# Editing a minibinder against a bacterial Rieske protein

The target is a bacterial Rieske 2Fe-2S domain-containing protein.

Target sequence: MPEEYIEVCPTEEIPDGERAVFGILNRWVAIFNVGGQYYAIEDMCTHDGNILTEDRDGNPIPLQDETVIQCPRHGACFDITTGKFLSGPAGTVDVPFFGVRVQDNMIEVTLKPLNK

Starting binder: NKKKERAKELAKAIIKILEKAVEKVEPEEIIKVAEEIAELTKELKEFGKVKVPSPKSVIKNLEIAKDDPELAKETAENLLEQYERALKRIEAQ

Predicted starting complex, target first:
Amino acid sequence: MPEEYIEVCPTEEIPDGERAVFGILNRWVAIFNVGGQYYAIEDMCTHDGNILTEDRDGNPIPLQDETVIQCPRHGACFDITTGKFLSGPAGTVDVPFFGVRVQDNMIEVTLKPLNK
Amino acid sequence: NKKKERAKELAKAIIKILEKAVEKVEPEEIIKVAEEIAELTKELKEFGKVKVPSPKSVIKNLEIAKDDPELAKETAENLLEQYERALKRIEAQ
């Protein structure tokens, strides 16, 4: 995958405290606005491979303490501002964490994960 | 009401194009397909509340994928799902 930033959407589409999920090439990426800063993770729980940011009915999973998402299936918790695994089942690892920037009011992401 | 019907029309047209692209996308056709989707997306986004990629993002995604048939198919599949979700959101309004 190229390290190049790929345009996604205008900043107006993801207001403070909101998120949006996009398919970018062959990955599903969740983008969060937290206090005016954008963060991007792969929308995949690393415990079971299922969608991380929505429940089984497709409803968004609320963040705990503004930055923590808890996978609804087995309770794995991740920090969306770093991609770090915080707590949960044994064998769970960090979620892929992508670079995000704003250029001319457009949110752009790179799909080479910043974390390993 | 007229705006809602137009938005549904646009989303359905994009979905049709993407369904064909998912079945078969030729490298020589991919930029033309991307430009067609991007033009329709530009008008679709005027209705608001449609969380689909920008027109430029659509072009870029397909341009990056054009010479890798498996990536091109996956990219088109992911775009298709995004527009299907957008249509459902429009219909629910």

Every structure and outcome here is a model's prediction, and none has been measured in an experiment.

## 1. E74A+N78Q

In the binder's fourth helix, E74 rests on target N26, while N78 hydrogen-bonds to target W28 and the L25 backbone. What comes of shortening one and lengthening the other?

Prediction: Computed binding goes down. A74 only grazes N26, and Q78 bonds instead to the target backbone at N26 and R27. Packing by binder S57, T75 and R85 disappears, suggesting a less snug fit.

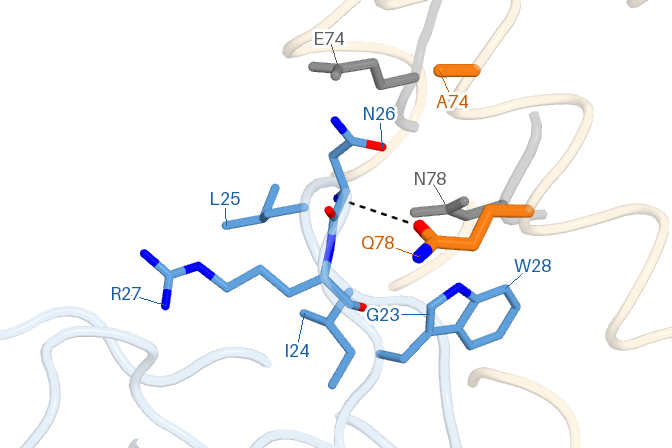
N78Q and E74A near target G23 to W28, with old side chains gray, new ones orange and target residues blue. Dashes in these pictures mark polar contacts in a single prediction; the text counts only contacts that most of the models share.

## 2. K60V+N78Q

Binder K60, in the third helix, forms a salt bridge with target E4. What if it becomes valine while N78, beside target W28, becomes glutamine?

Prediction: The design is far less likely to bind, by the model, which finds no reliable placement for it. Losing the charge pair may contribute.

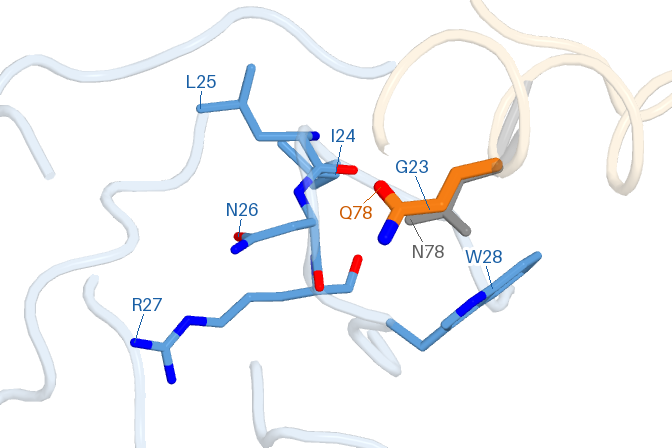
N78Q near target L25 and W28, overlaid on the earlier pose.

## 3. T75N+N78L

Binder T75 lies against target L25, whose backbone bonds to binder N78. How does a more polar 75 fare with a hydrophobic 78?

Prediction: It comes out far behind, with no dependable pose. Leucine cannot make N78's side-chain hydrogen bonds, and asparagine probably suits the greasy L25 poorly.

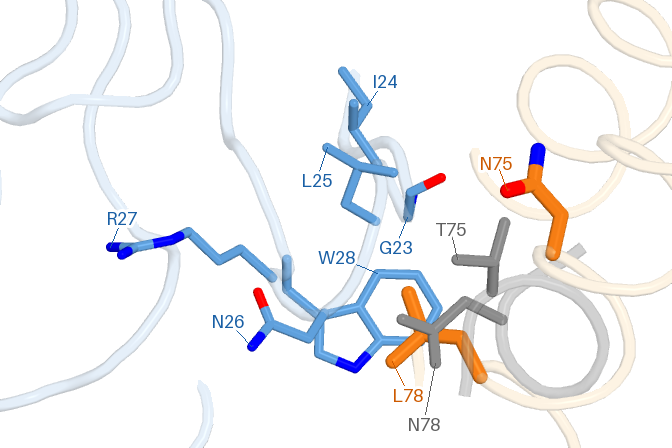
N78L and T75N beside target L25, N26 and W28.

## 4. S54L+K60N

The binder's loop residue S54 hydrogen-bonds to target E7 and, backbone to backbone, to V8. What if it becomes leucine while K60, the partner of target E4, becomes asparagine?

Prediction: Predicted binding is much weaker, and the arrangement is uncertain. Removing a hydroxyl and a positive charge may leave both target glutamates without partners.

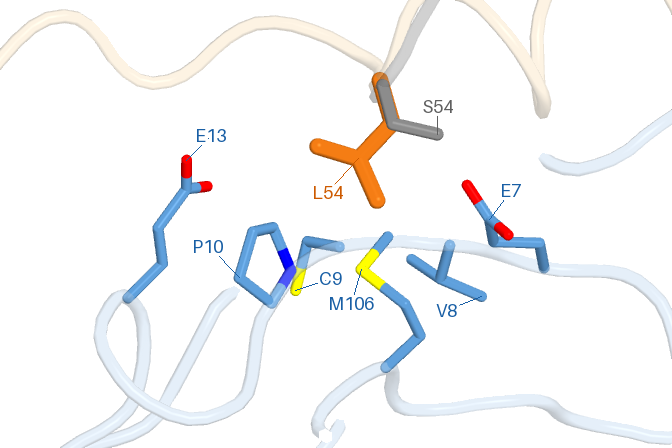
S54L near target E7 and V8, superimposed on the earlier pose.

## 5. K60Y+N61V

Binder K60 pairs with target E4, and its neighbour N61 touches target L25 and bonds to its backbone. What do tyrosine and valine do here?

Prediction: They are expected to hurt greatly, and no trustworthy complex emerges. A likely cause is that neither can reproduce the polar contact it replaces.

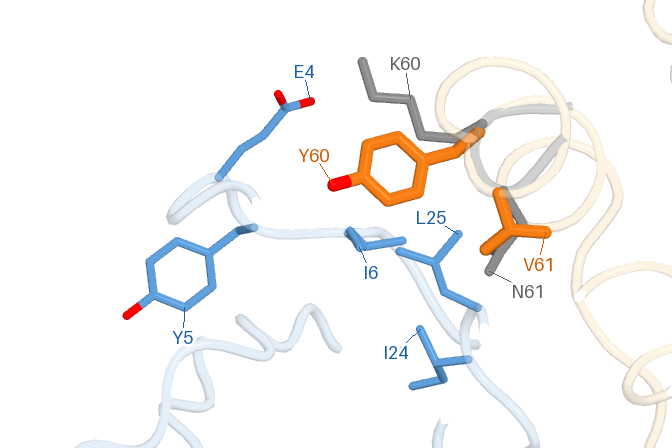
N61V and K60Y set on the earlier pose, near target E4, I6 and L25.

## 6. K51R+N78Q

In the binder's loop, K51 bonds to the backbone of target R19. How does arginine fare there, with glutamine replacing N78 against target W28?

Prediction: Computed binding drops sharply, leaving the pose unresolved. The positive charge survives, so side-chain shape at either site may be responsible.

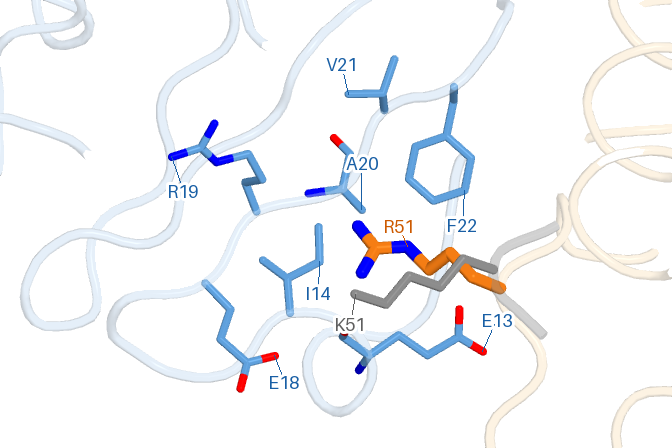
K51R near target E13, E18 and R19, placed on the earlier pose.

## 7. E36K+K51R

Binder E36, in the second helix, has no lasting target contact. What if its charge is reversed while K51, by target R19, again becomes arginine?

Prediction: This design also falls far behind and cannot be placed reliably. Suspicion falls on the shared K51R, though it is not tested alone.

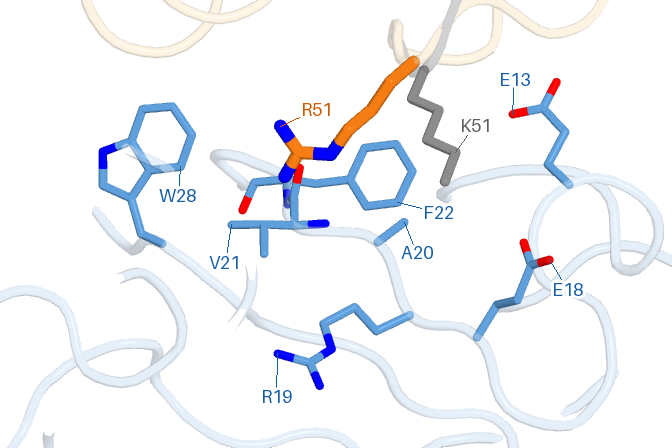
K51R overlaid on the earlier pose, beside target E18 to F22.

## 8. T75F+Q82E

Binder T75 touches target L25. Further along the fourth helix, Q82 nestles against target F22, G23 and W28 and bonds to the G23 backbone. What do a ring at 75 and an acid at 82 bring?

Prediction: Binding becomes far less likely, by the model, with no settled pose. Glutamate lacks glutamine's hydrogen-bond donor and may be costly to bury among aromatic rings.

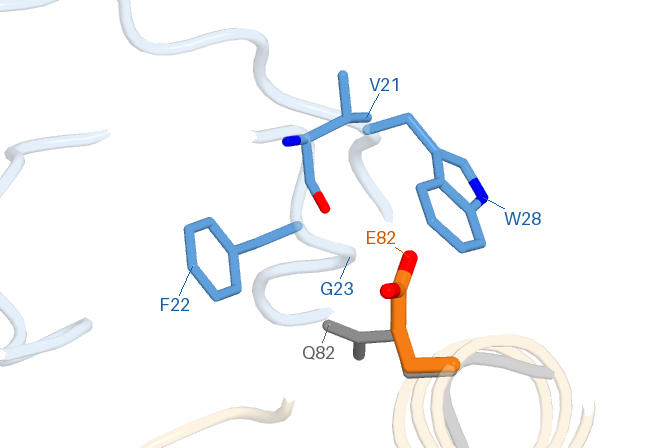
Q82E near target F22, G23 and W28, shown on the earlier pose.

## 9. S54R+R85F

Binder S54 bonds to target E7 and V8, and R85, in the fourth helix, leans on target W28. What happens with arginine at 54 and phenylalanine at 85?

Prediction: Computed binding falls steeply, and no contacts can be trusted. Arginine could attract E7, but may be too large for serine's place.

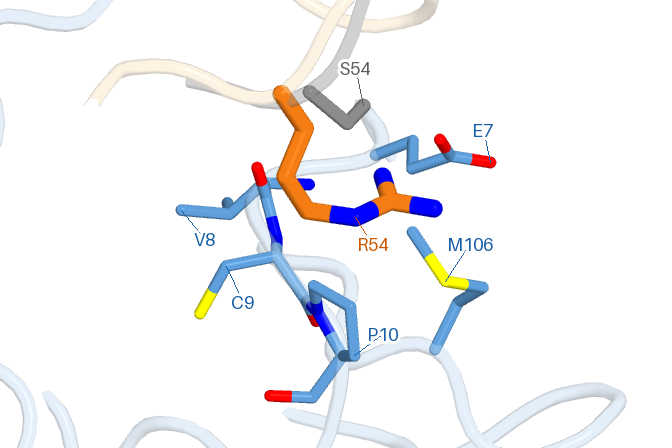
S54R laid over the earlier pose, near target E7, V8 and M106.

## 10. K51Q+L71S

Binder K51 reaches the target's R19 backbone, and L71, in the fourth helix, covers target N26. What follows from making one neutral and the other small?

Prediction: The pair is expected to hurt badly, and the binder's position is unclear. Lost charge or reduced packing could be the cause.

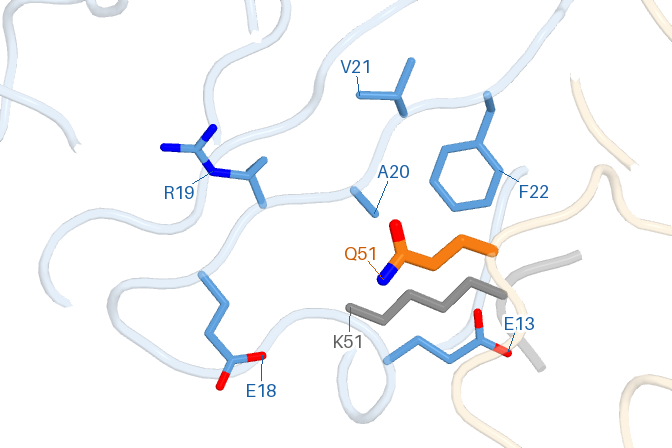
K51Q beside target E13, E18 and R19.

## 11. T75F+N78L

Binder T75 meets target L25, and binder N78 bonds to that residue's backbone and to target W28. What if both turn hydrophobic?

Prediction: Predicted binding is weaker. F75 sits against target I24 and L25, L78 against N26, R27 and W28, and binder R89 gains a salt bridge with target E54. These apparently fail to repay the hydrogen bonds lost at binder 78 and N61. The setback is smaller than in design 3, so alongside L78 the model prefers phenylalanine to asparagine at 75.

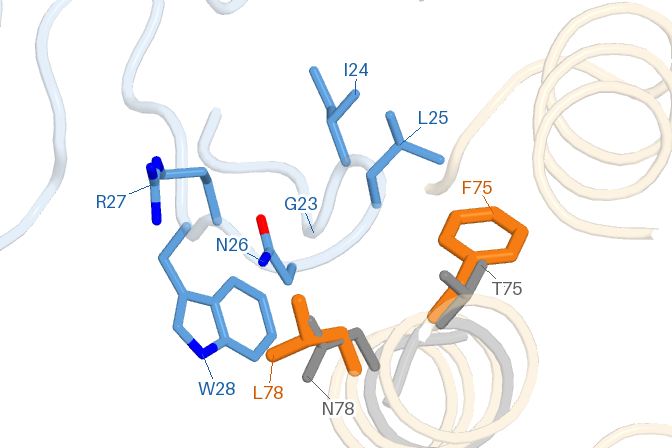
N78L and T75F beside target G23 to W28.

## 12. N61R+T75F

Binder N61 and T75 both touch target L25, with N61 also bonding to its backbone. What does enlarging both do?

Prediction: The design comes out far behind, without a credible pose. Two bulky side chains may crowd L25.

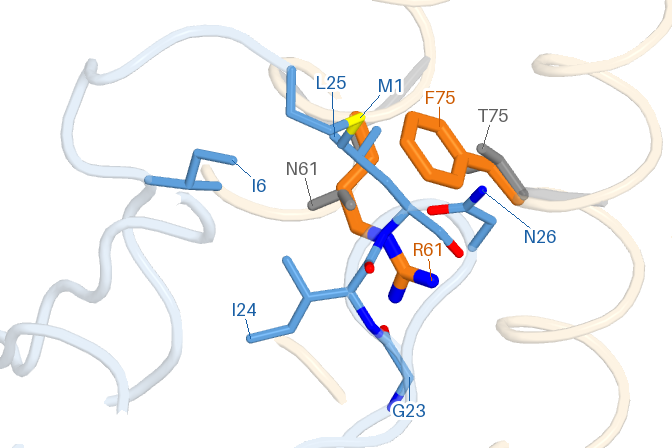
N61R and T75F near target I24 and L25, superimposed on the earlier pose.

## 13. P53N+N78Q

The binder's loop residue P53 rests on target F22. What if it becomes asparagine while N78, bonded to target L25 and W28, becomes glutamine?

Prediction: Computed binding is about unchanged, and the starting design remains the running best. N53 still meets F22, Q78 bonds to target W28 and the R27 backbone, and binder E74 gains a bond to target N26. Either both edits are tolerated here or their effects cancel.

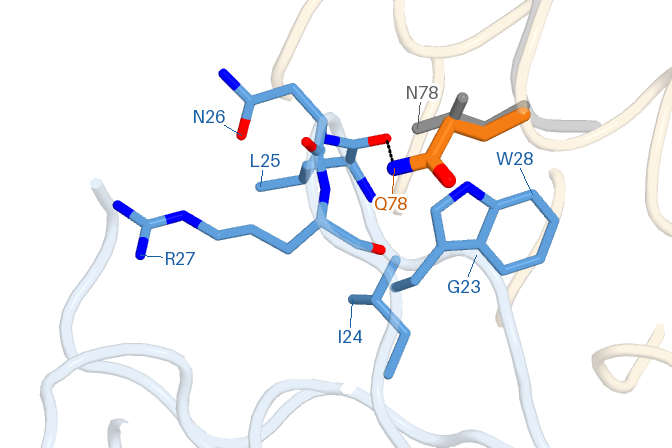
N78Q beside target G23, R27 and W28.

## 14. K45R+P53Q

Binder K45, in the second helix, forms a salt bridge with target E13, while P53 contacts target F22. How do arginine and glutamine compare?

Prediction: Predicted binding is much stronger, and both edits carry forward into a new running best. R45 now lies against target P10, and Q53 keeps the F22 contact. Binder N78 gains packing with target G23, while Q82 loses its packing with W28. Replacing rigid proline may let the loop settle better, but the contacts do not explain so large a gain, and neither edit is isolated.

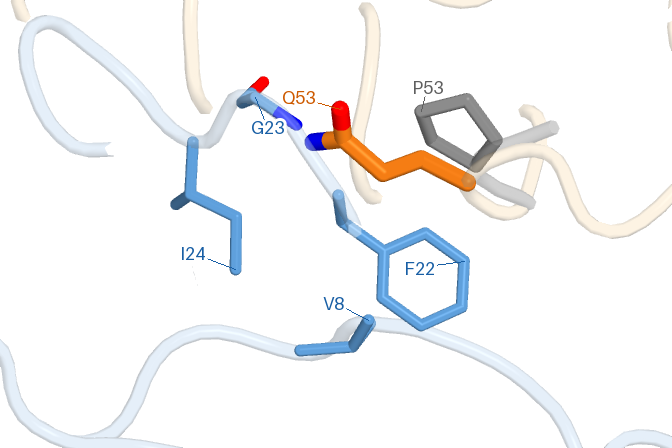
P53Q beside target V8, F22, G23 and I24.

## 15. N61M+N78W

In the new running best, binder N61 and N78 both bond to the target's L25 backbone, and N78 also bonds to W28. What do methionine and tryptophan make of these sites?

Prediction: The design is much less likely to bind, by the model, and has no convincing pose. Trading two small amides for bulk probably disrupts those bonds.

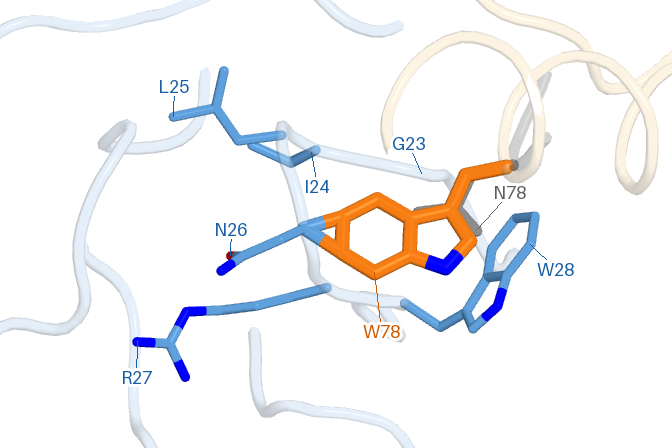
N78W near target L25 and W28, overlaid on the earlier pose.

## 16. K51N+N61Q

Binder K51 now has a salt bridge with target E18 and hydrogen bonds to E13 and R19, while N61 holds the target's L25 backbone. What if 51 gets a short amide and 61 a longer one?

Prediction: Computed binding goes up, and both edits join the running best. N51 only brushes target A20 to F22, but Q61 keeps the L25 bond and extends its packing to I24. Binder Q53 and Q82 gain bonds to the target backbone at G23 and V21, respectively, and Q82 regains W28. These gains plausibly outweigh the losses, which include binder R45's contact with target P10 and N78's with G23. Either edit could be responsible.

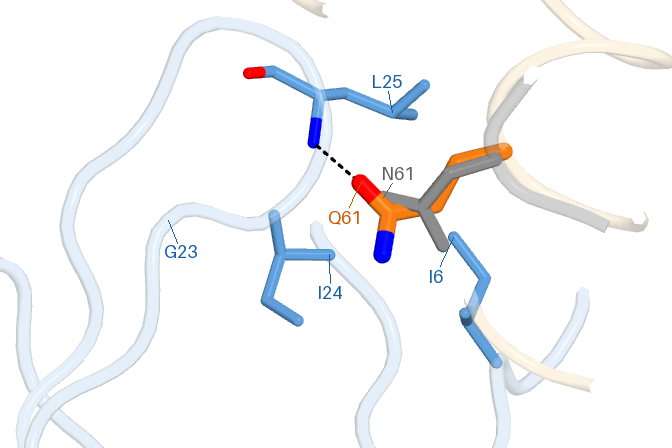
N61Q beside target I6, G23, I24 and L25.

## 17. V52Y+S54M

In the binder's loop, V52 skims target F22 and S54 bonds to target E7 and V8. What do larger side chains do here?

Prediction: They are expected to hurt severely, and no reliable complex results. As with leucine and arginine at 54, added bulk or the missing hydroxyl may unseat the loop, though tyrosine could contribute.

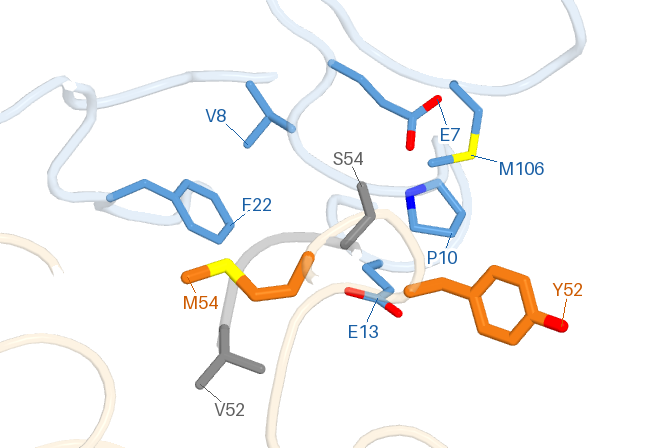
S54M and V52Y set on the earlier pose, near target E7, V8 and F22.

## What does this target want from a binder?

The best design overall is K45R+K51N+P53Q+N61Q, which comes out far ahead of the start in the prediction and has a confidently modelled interface.

Final binder: NKKKERAKELAKAIIKILEKAVEKVEPEEIIKVAEEIAELTKELREFGKVNVQSPKSVIKQLEIAKDDPELAKETAENLLEQYERALKRIEAQ

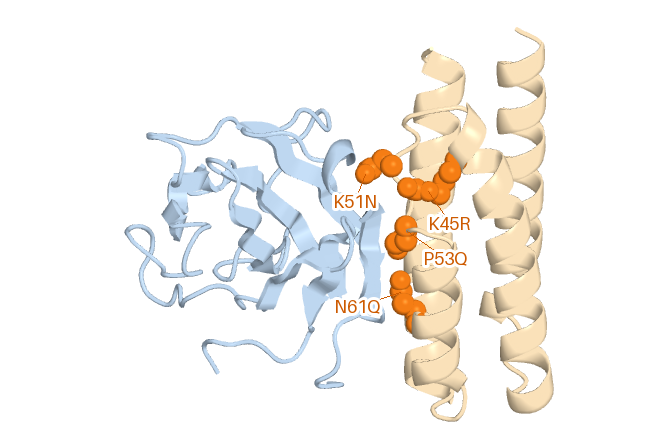
The final complex, with the target pale blue, the binder pale orange and side chains that differ from the start as orange spheres.

The predictions favor amide side chains that both pack and hydrogen-bond along the target's V21 to W28 stretch. Binder Q53 and Q82 cover F22 and bond to the G23 backbone, while Q61 and N78 bond to the L25 backbone. Around them, binder I64 and T75 pack against target L25, L71 and E74 against N26, and E81 and R85 against W28.

At the target's acidic edge, the favored design offers positive partners: binder R45 for E13, K49 for E18 and K60 for E4. It also keeps a small serine at 54, bonded to target E7 and V8. Binder position 51 need not be charged.

The predictions argue against bulk at binder 54, loss of the lysine at 60, and replacing the amides at 61, 78 or 82 with the hydrophobic or charged residues tried. Because every edit comes paired with another, these preferences for single positions remain inferences.